The starting design is a 94-residue helical minibinder that lies across a mostly helical, hydrophobic face of its target, a STAS/SEC14 domain-containing protein.

Target sequence: MIHLIDTADNVVAFRALAEVTKDDFQAVVVPSIDKLVKRINEINFLLVLDTDIGNFTSGAWLQDILVGLKHLGKWNRAAIVSDSDEIISFTNGFSYVVPGEFRGFKKLDFNKALNWAEGNI

Starting design: QYYDLSRIKDPKKRKKAKKIVRKFIKDFKKFYKELWADLDDHGPLADKDFKKHEKKLDKLINKYNRKLEKVLGPGGLTIQELVAGAYQLAVAHQ

Folding the sequences together gives this model.
Amino acid sequence: MIHLIDTADNVVAFRALAEVTKDDFQAVVVPSIDKLVKRINEINFLLVLDTDIGNFTSGAWLQDILVGLKHLGKWNRAAIVSDSDEIISFTNGFSYVVPGEFRGFKKLDFNKALNWAEGNI
Amino acid sequence: QYYDLSRIKDPKKRKKAKKIVRKFIKDFKKFYKELWADLDDHGPLADKDFKKHEKKLDKLINKYNRKLEKVLGPGGLTIQELVAGAYQLAVAHQ
């Protein structure tokens, strides 16, 4: 299940909980990203993981790949909010291999993550 | 680095899990190349082709999670927990 988080108009933000499916991406994530890209031609993104990454279905994994590739070159700042040290480490390391800035944040640092994704810091 | 095994404390189990995870990554690269070829040949995936790749990915993840369970036991760490996200793996091989 993916819910929108109300944020500044230059960021798309989501909260993932329980099971995350391809339909969650298609209904919530993809339209929000498409609308942002159409308006400002870049993606500032935030995702709060309030679920285990093992609860992402194979369809959700495939949708993650497809949405990433659809807008390749448009990704500016992507914040992943999780208490998993592994997810934070992987996210931070990703910036060194692709265009765009990718950072992991603890859930306690949600406001810092949002401010960073907005470009304020 | 596309995986982190530091949560596996037993050196013997860690060595076995490393082998399993590295094989998963190799097979995932093959999966991604097939996905990319379909996107390149046909453009955006029709529902049939999406289901084909979803099924392949599901089988791949389940195959290696069964292997990890034999090493780490029930409730042990999974491919999804030990390996970077799917988008990160895919883009790193562009």
């Amino acid at each position: 299940m993916i819910h929108l988080i109300d944020t500044a108009d230059n960021v798309v933000a989501f909260r993932a909980l329980a099971e995350v499916t391809k339909d969650d991406f298609q209904a919530v994530v993809v339209p929000s990203i498409d609308k942002l890209v159409k308006r400002i031609n870049e993606i500032n993104f935030l995702l709060v993981l309030d679920t285990d990454i093992g609860n992402f279905t194979s369809g959700a994994w495939l949708q993650d790949i497809l949405v990433g590739l659809k807008h390749l070159g448009k990704w500016n700042r992507a914040a992943i909010v999780s208490d998993s040290d592994e997810i934070i480490s992987f996210t931070n390391g990703f910036s060194y291999v692709v265009p765009g800035e990718f950072r992991g944040f603890k859930k306690l640092d949600f406001n810092k993550a949002l401010n960073w994704a907005e470009g304020n810091i | 680095q596309y995986y982190d095994l530091s949560r596996i404390k037993d050196p013997k189990k860690r060595k076995k899990a490393k082998k399993i995870v590295r094989k998963f990554i190799k097979d995932f690269k093959k999966f991604y190349k097939e996905l990319w070829a379909d996107l390149d040949d046909h453009g955006p995936l029709a529902d049939k082709d999406f289901k084909k790749h979803e099924k392949k990915l599901d089988k791949l993840i389940n195959k290696y999670n069964r292997k990890l369970e034999k090493v780490l036991g029930p409730g042990g760490l999974t491919i999804q927990e030990l390996v970077a996200g799917a988008y990160q793996l895919a883009v790193a091989h562009q």

The binder's first two helices cover the target's Trp61, Leu62, Leu66 and Leu69, while its third and fourth reach the target's Ile53, Phe90 and Phe94. Every structure and outcome here reflects a computed view of the interface rather than a laboratory measurement. Each mutant is built from and compared with the reference, the best design so far.

Problem: E81K reverses the charge of the binder's Glu81, in helix 3 near the target's Asp52. Is predicted binding better or worse?

Solution: Worse, so the starting design remains the reference. Relieving a repulsion sounds helpful, but the mutant cannot be placed reliably, and the contacts offer no explanation.

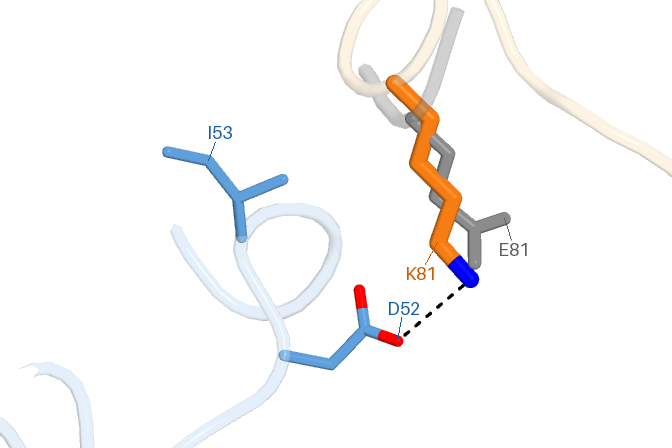
E81K near target Asp52 and Ile53, with the old side chain gray, the new one orange and target residues blue. Each close-up shows one of several predicted models, with close polar atoms joined by dashes; a bond that most other predictions lack is treated as absent in the text.

Problem: The binder's Phe50, in helix 2, rests against target Lys22, Leu62, Gln63 and Leu66. Does F50T damage the interface?

Solution: Yes, binding is expected to suffer, and the binder's position becomes uncertain. Threonine is probably too small and polar to cover those leucines.

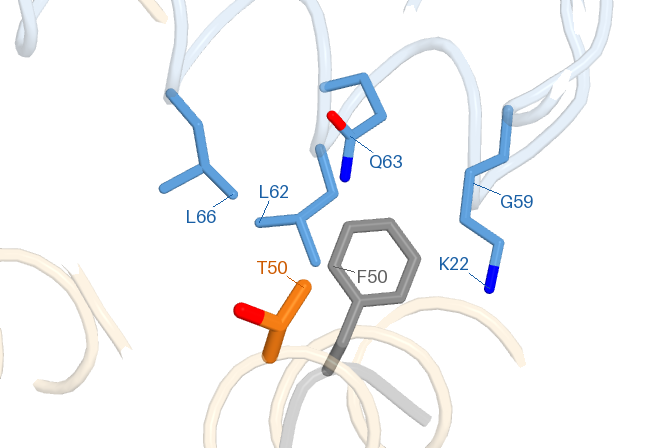
F50T beside target Lys22, Gly59, Leu62, Gln63 and Leu66.

Problem: The binder's Glu54, in helix 2, forms a salt bridge with target Lys22 and touches Gly59, while its Ala84, in helix 3, meets target Phe90. Could E54K/A84S boost binding?

Solution: No, predicted binding falls sharply, with no dependable placement. Losing the glutamate's fit or putting a hydroxyl against an aromatic ring could each cost something, but this pair cannot separate them.

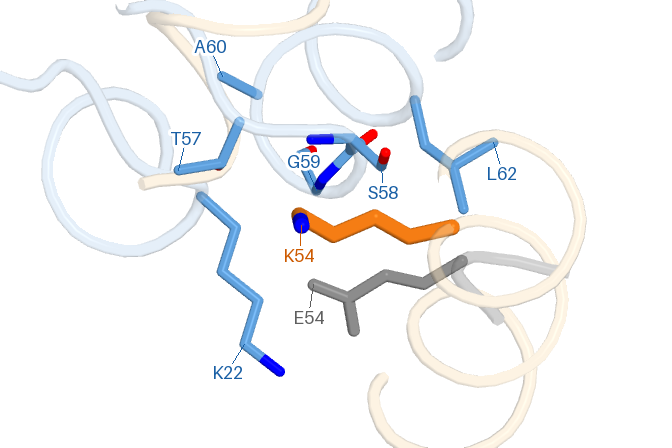
E54K overlaid on the reference pose, with target Lys22, Ser58, Gly59 and Leu62.

Problem: The binder's Leu82, in helix 3, has no consistent target contact. Is binding lost with L82M?

Solution: Yes, modelled binding declines and the pose is uncertain. The contacts do not explain this, though leucine may support the binder's own fold.

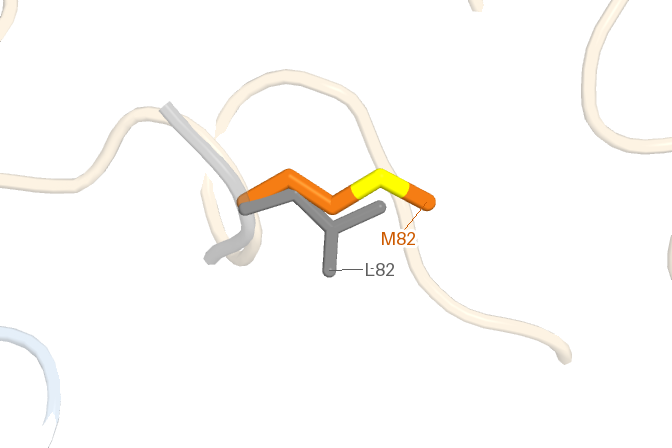
L82M, with no target residue near enough to draw.

Problem: The binder's Leu35, in helix 1, leans on target Leu62. Is binding preserved in L35G?

Solution: No, it is predicted to weaken, and no clear pose emerges. Glycine removes the hydrophobic side chain and may also loosen the helix.

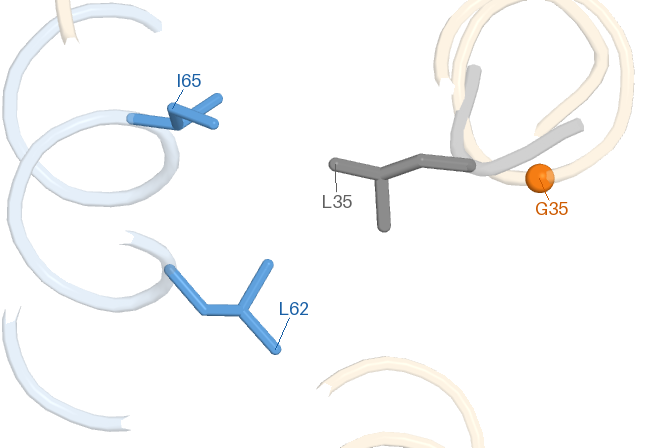
L35G overlaid on the reference pose, with target Leu62 and Ile65.

Problem: E54W puts tryptophan where the binder's glutamate meets target Lys22 and Gly59. Does it hurt or help?

Solution: It hurts predicted binding badly, leaving the placement unresolved. A bulky ring probably fits poorly so close to the target's backbone.

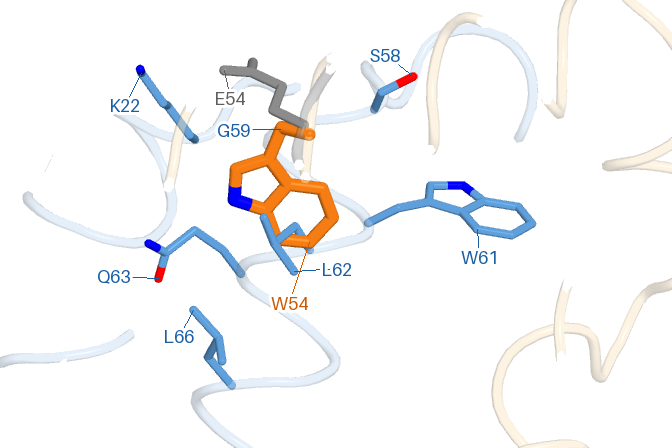
E54W overlaid on the reference pose, with target Lys22, Ser58, Gly59 and their neighbours.

Problem: The binder's Gln80, in helix 3, touches target Ile53, Gly54 and Trp61. Does Q80H leave binding better or worse?

Solution: Better in the prediction, and this mutant becomes the reference. Histidine keeps the same partners, perhaps fitting them more snugly. Binder Tyr2 and Leu77 now reach target Val97 and Glu86, respectively, and binder Asp4 no longer crowds that glutamate with a like charge. The gain comes despite binder Glu54 losing its salt bridge.

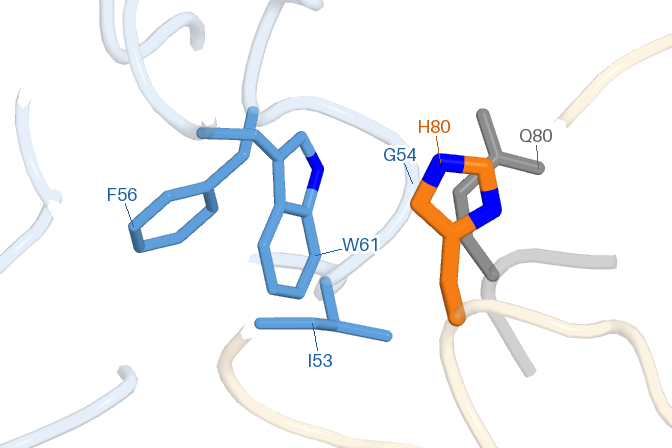
Q80H among target Ile53, Gly54, Phe56 and Trp61.

Problem: The binder's Trp36, in helix 1, lies against target Leu69. Does W36I damage the interface?

Solution: No, binding is expected to benefit, and W36I is carried forward. Isoleucine still meets that leucine, although binder Tyr2 leaves target Val97. A compact aliphatic side chain may suit this spot better.

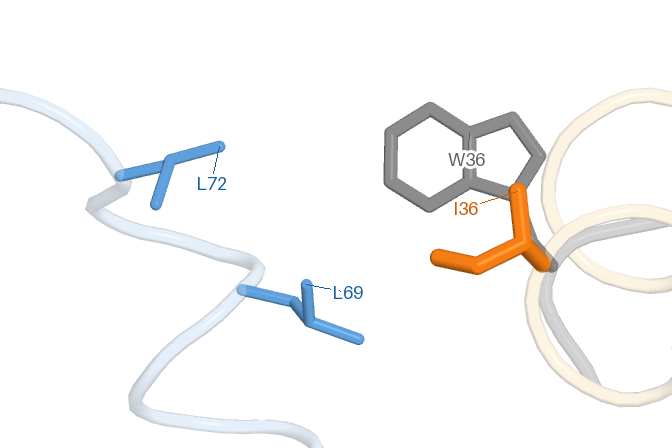
W36I beside target Leu69 and Leu72.

Problem: The binder's Asp47, in helix 2, makes no lasting target contact. Could D47Y strengthen binding?

Solution: No, computed binding drops steeply, without a trustworthy pose. No lost contact accounts for it, but aspartate may stabilize the beginning of its helix.

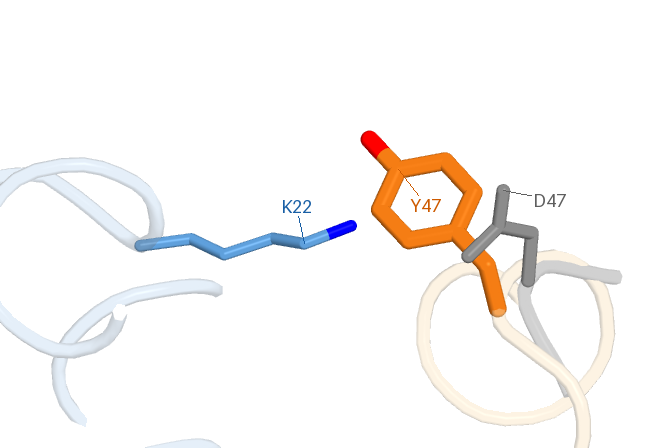
D47Y overlaid on the reference pose, near target Lys22.

Problem: The binder's Glu54 now touches target Ser58 and Gly59, hydrogen bonding to the latter's backbone. Is binding lost with E54M?

Solution: Yes, predicted binding declines greatly and the placement is unreliable. The reference already lacks the salt bridge, so glutamate's polar fit against the backbone is likelier to be what methionine, tryptophan and lysine fail to supply.

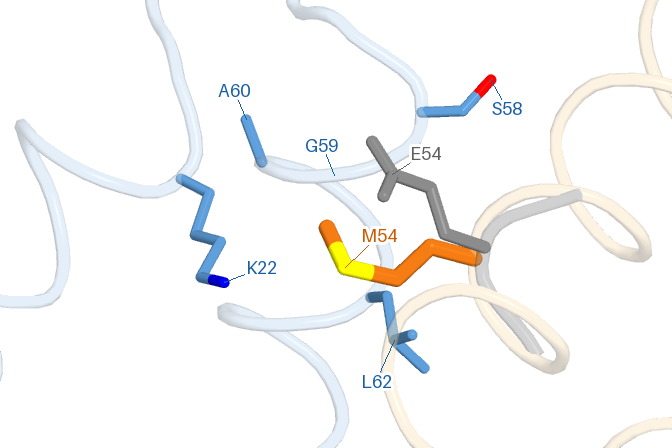
E54M overlaid on the reference pose, with target Lys22, Ser58, Gly59, Ala60 and Leu62.

Problem: The binder's Val83, in helix 3, contacts target Trp61. Is binding preserved in V83L?

Solution: It is preserved and greatly improved in the model, giving a new reference. Leucine stays on the tryptophan, while binder Tyr2, Leu5 and Tyr32 pick up target Val97, Phe90 and Ile65, respectively. Its longer reach may seat the whole binder better.

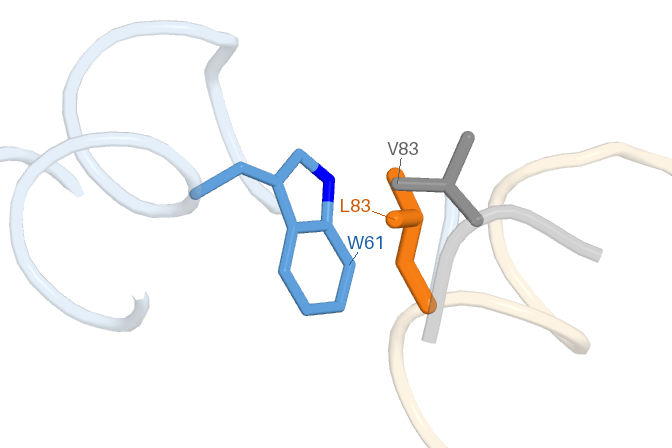
V83L against target Trp61.

Problem: The binder's His93, in helix 4, touches target Leu72 and Pro99. Does H93E hurt or help?

Solution: Neither; predicted binding is about equal, and the reference stands. Glutamate finds no stable partner, suggesting that these contacts contribute little.

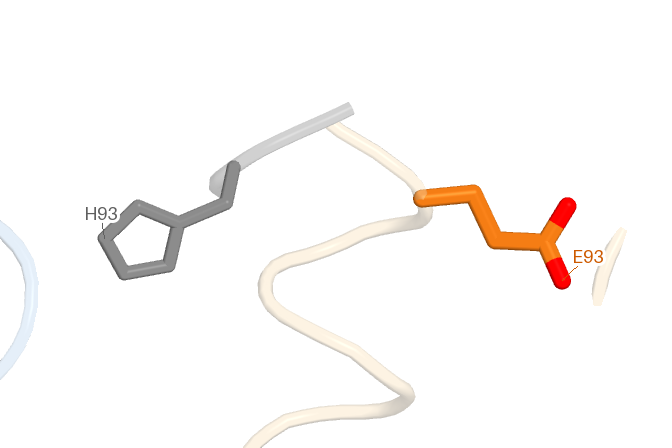
H93E with the old binder overlaid on the new pose and no target residue near enough to draw.

Problem: The binder's His53, in helix 2, sits on target Leu62. Does H53Y leave binding better or worse?

Solution: Modelled binding looks about level, so histidine stays. Tyrosine touches the same leucine while binder Leu35 loses it, possibly an even trade.

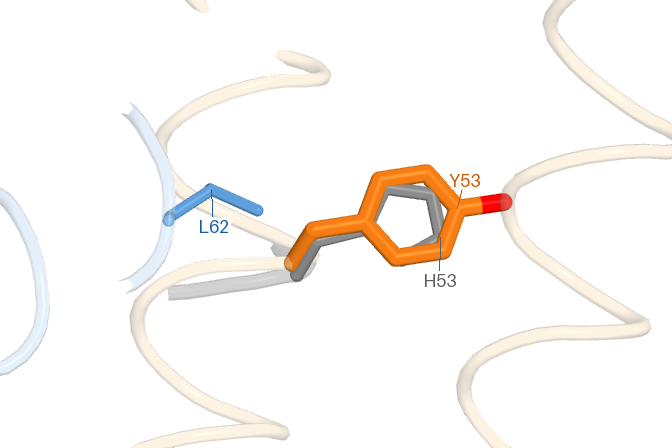
H53Y beside target Leu62.

Problem: The binder's Tyr32, in helix 1, covers target Ile65 and Leu69, and its Tyr87, in helix 4, meets target Phe94. Does Y32I/Y87L damage the interface?

Solution: No, predicted binding improves, and both mutations join the reference. Ile32 keeps target Ile65, and Leu87 keeps target Phe94. Binder Leu89 gains target Val98, while binder Phe50 loses target Gln63. Smaller nonpolar side chains may nestle more easily here, though neither mutation can be credited alone.

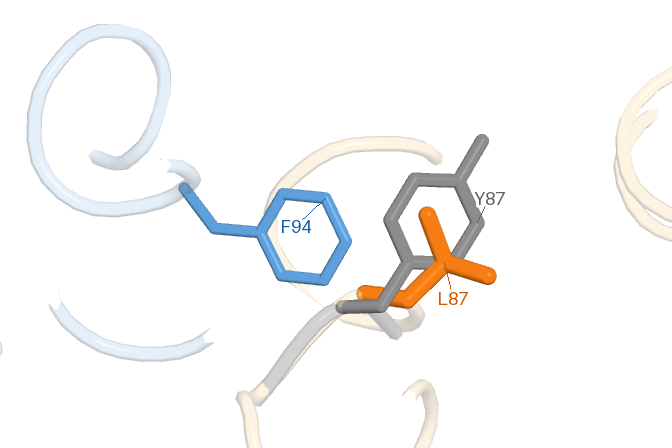
Y87L against target Phe94.

Problem: The binder's loop residue Tyr2 touches target Phe94 and Val97, and its Glu81 now lies against target Ile53, Glu86, Ile87 and Phe90. Could Y2Q/E81R boost binding?

Solution: No, it is expected to reduce binding. Gln2 retains only target Phe94. Arg81 touches target Ile87 and forms a salt bridge with Glu86, but binder Arg7 loses its own bridge there, and binder His80 loses a hydrogen bond to target Trp61. Thinner packing may be the cost, from either mutation or both.

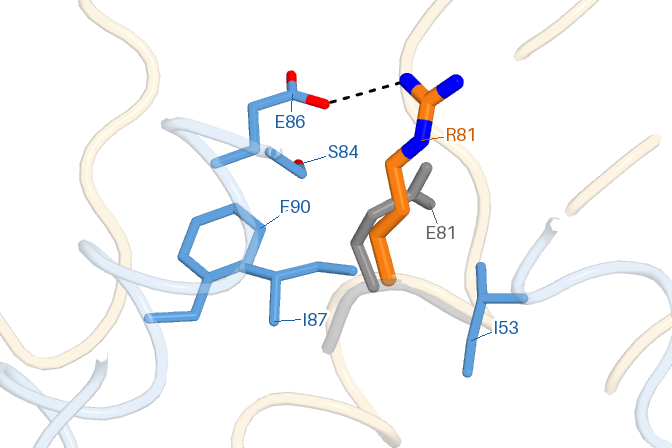
E81R among target Ile53, Ser84, Glu86, Ile87 and Phe90.

Problem: The binder's Ile61, in helix 2, only grazes target Ser58 and Trp61. Is binding lost with I61H?

Solution: Yes, predicted binding declines. Histidine settles against the tryptophan and some contacts appear elsewhere, but binder His80 loses target Gly54 and its hydrogen bond to Trp61, and binder Glu81 leaves target Ile53. The new ring may disturb the seating of helix 3.

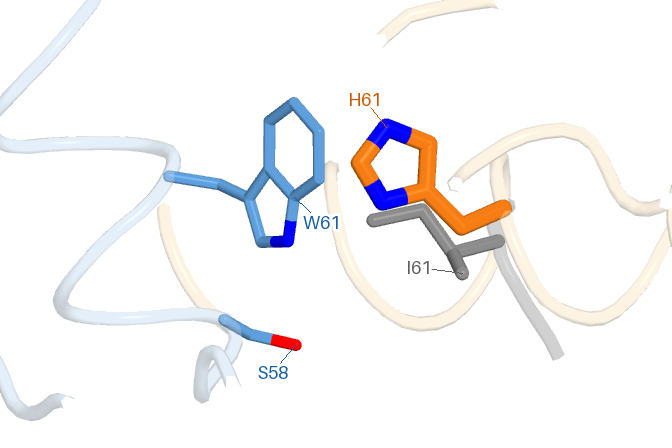
I61H beside target Ser58 and Trp61.

The best design overall carries Y32I/W36I/Q80H/V83L/Y87L. It is predicted to bind far better than the start, with a confidently modelled interface.

Final design: QYYDLSRIKDPKKRKKAKKIVRKFIKDFKKFIKELIADLDDHGPLADKDFKKHEKKLDKLINKYNRKLEKVLGPGGLTIHELLAGALQLAVAHQ

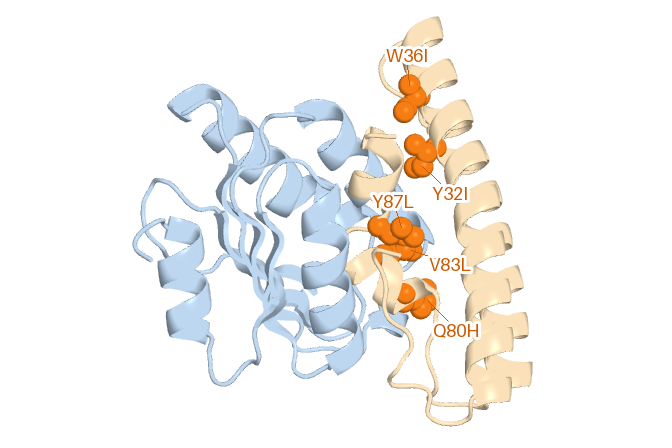
The final complex, with the target pale blue, the binder pale orange and side chains that differ from the start as orange spheres.

What does this target want from a binder? The predictions favor hydrophobic cover for its helices: binder Leu35 and Phe50 over target Leu62 and Leu66, binder Ile36 on target Leu69, and especially binder Leu83 on target Trp61. As a pair, binder Ile32 and Leu87 are preferred to tyrosines against target Ile65 and Phe94. The favored polar anchors are binder Glu54 at the backbone of target Gly59 and binder His80 at target Trp61.

Within the binder, positions 53 and 93 tolerate the substitutions tried. The predictions argue against replacing Glu54, shrinking Leu35 or Phe50, or putting histidine at 61, and neither mutant with a positive charge at 81 fares well. They also favor keeping Asp47 and Leu82, since a residue can matter even when it shows no contact with the target.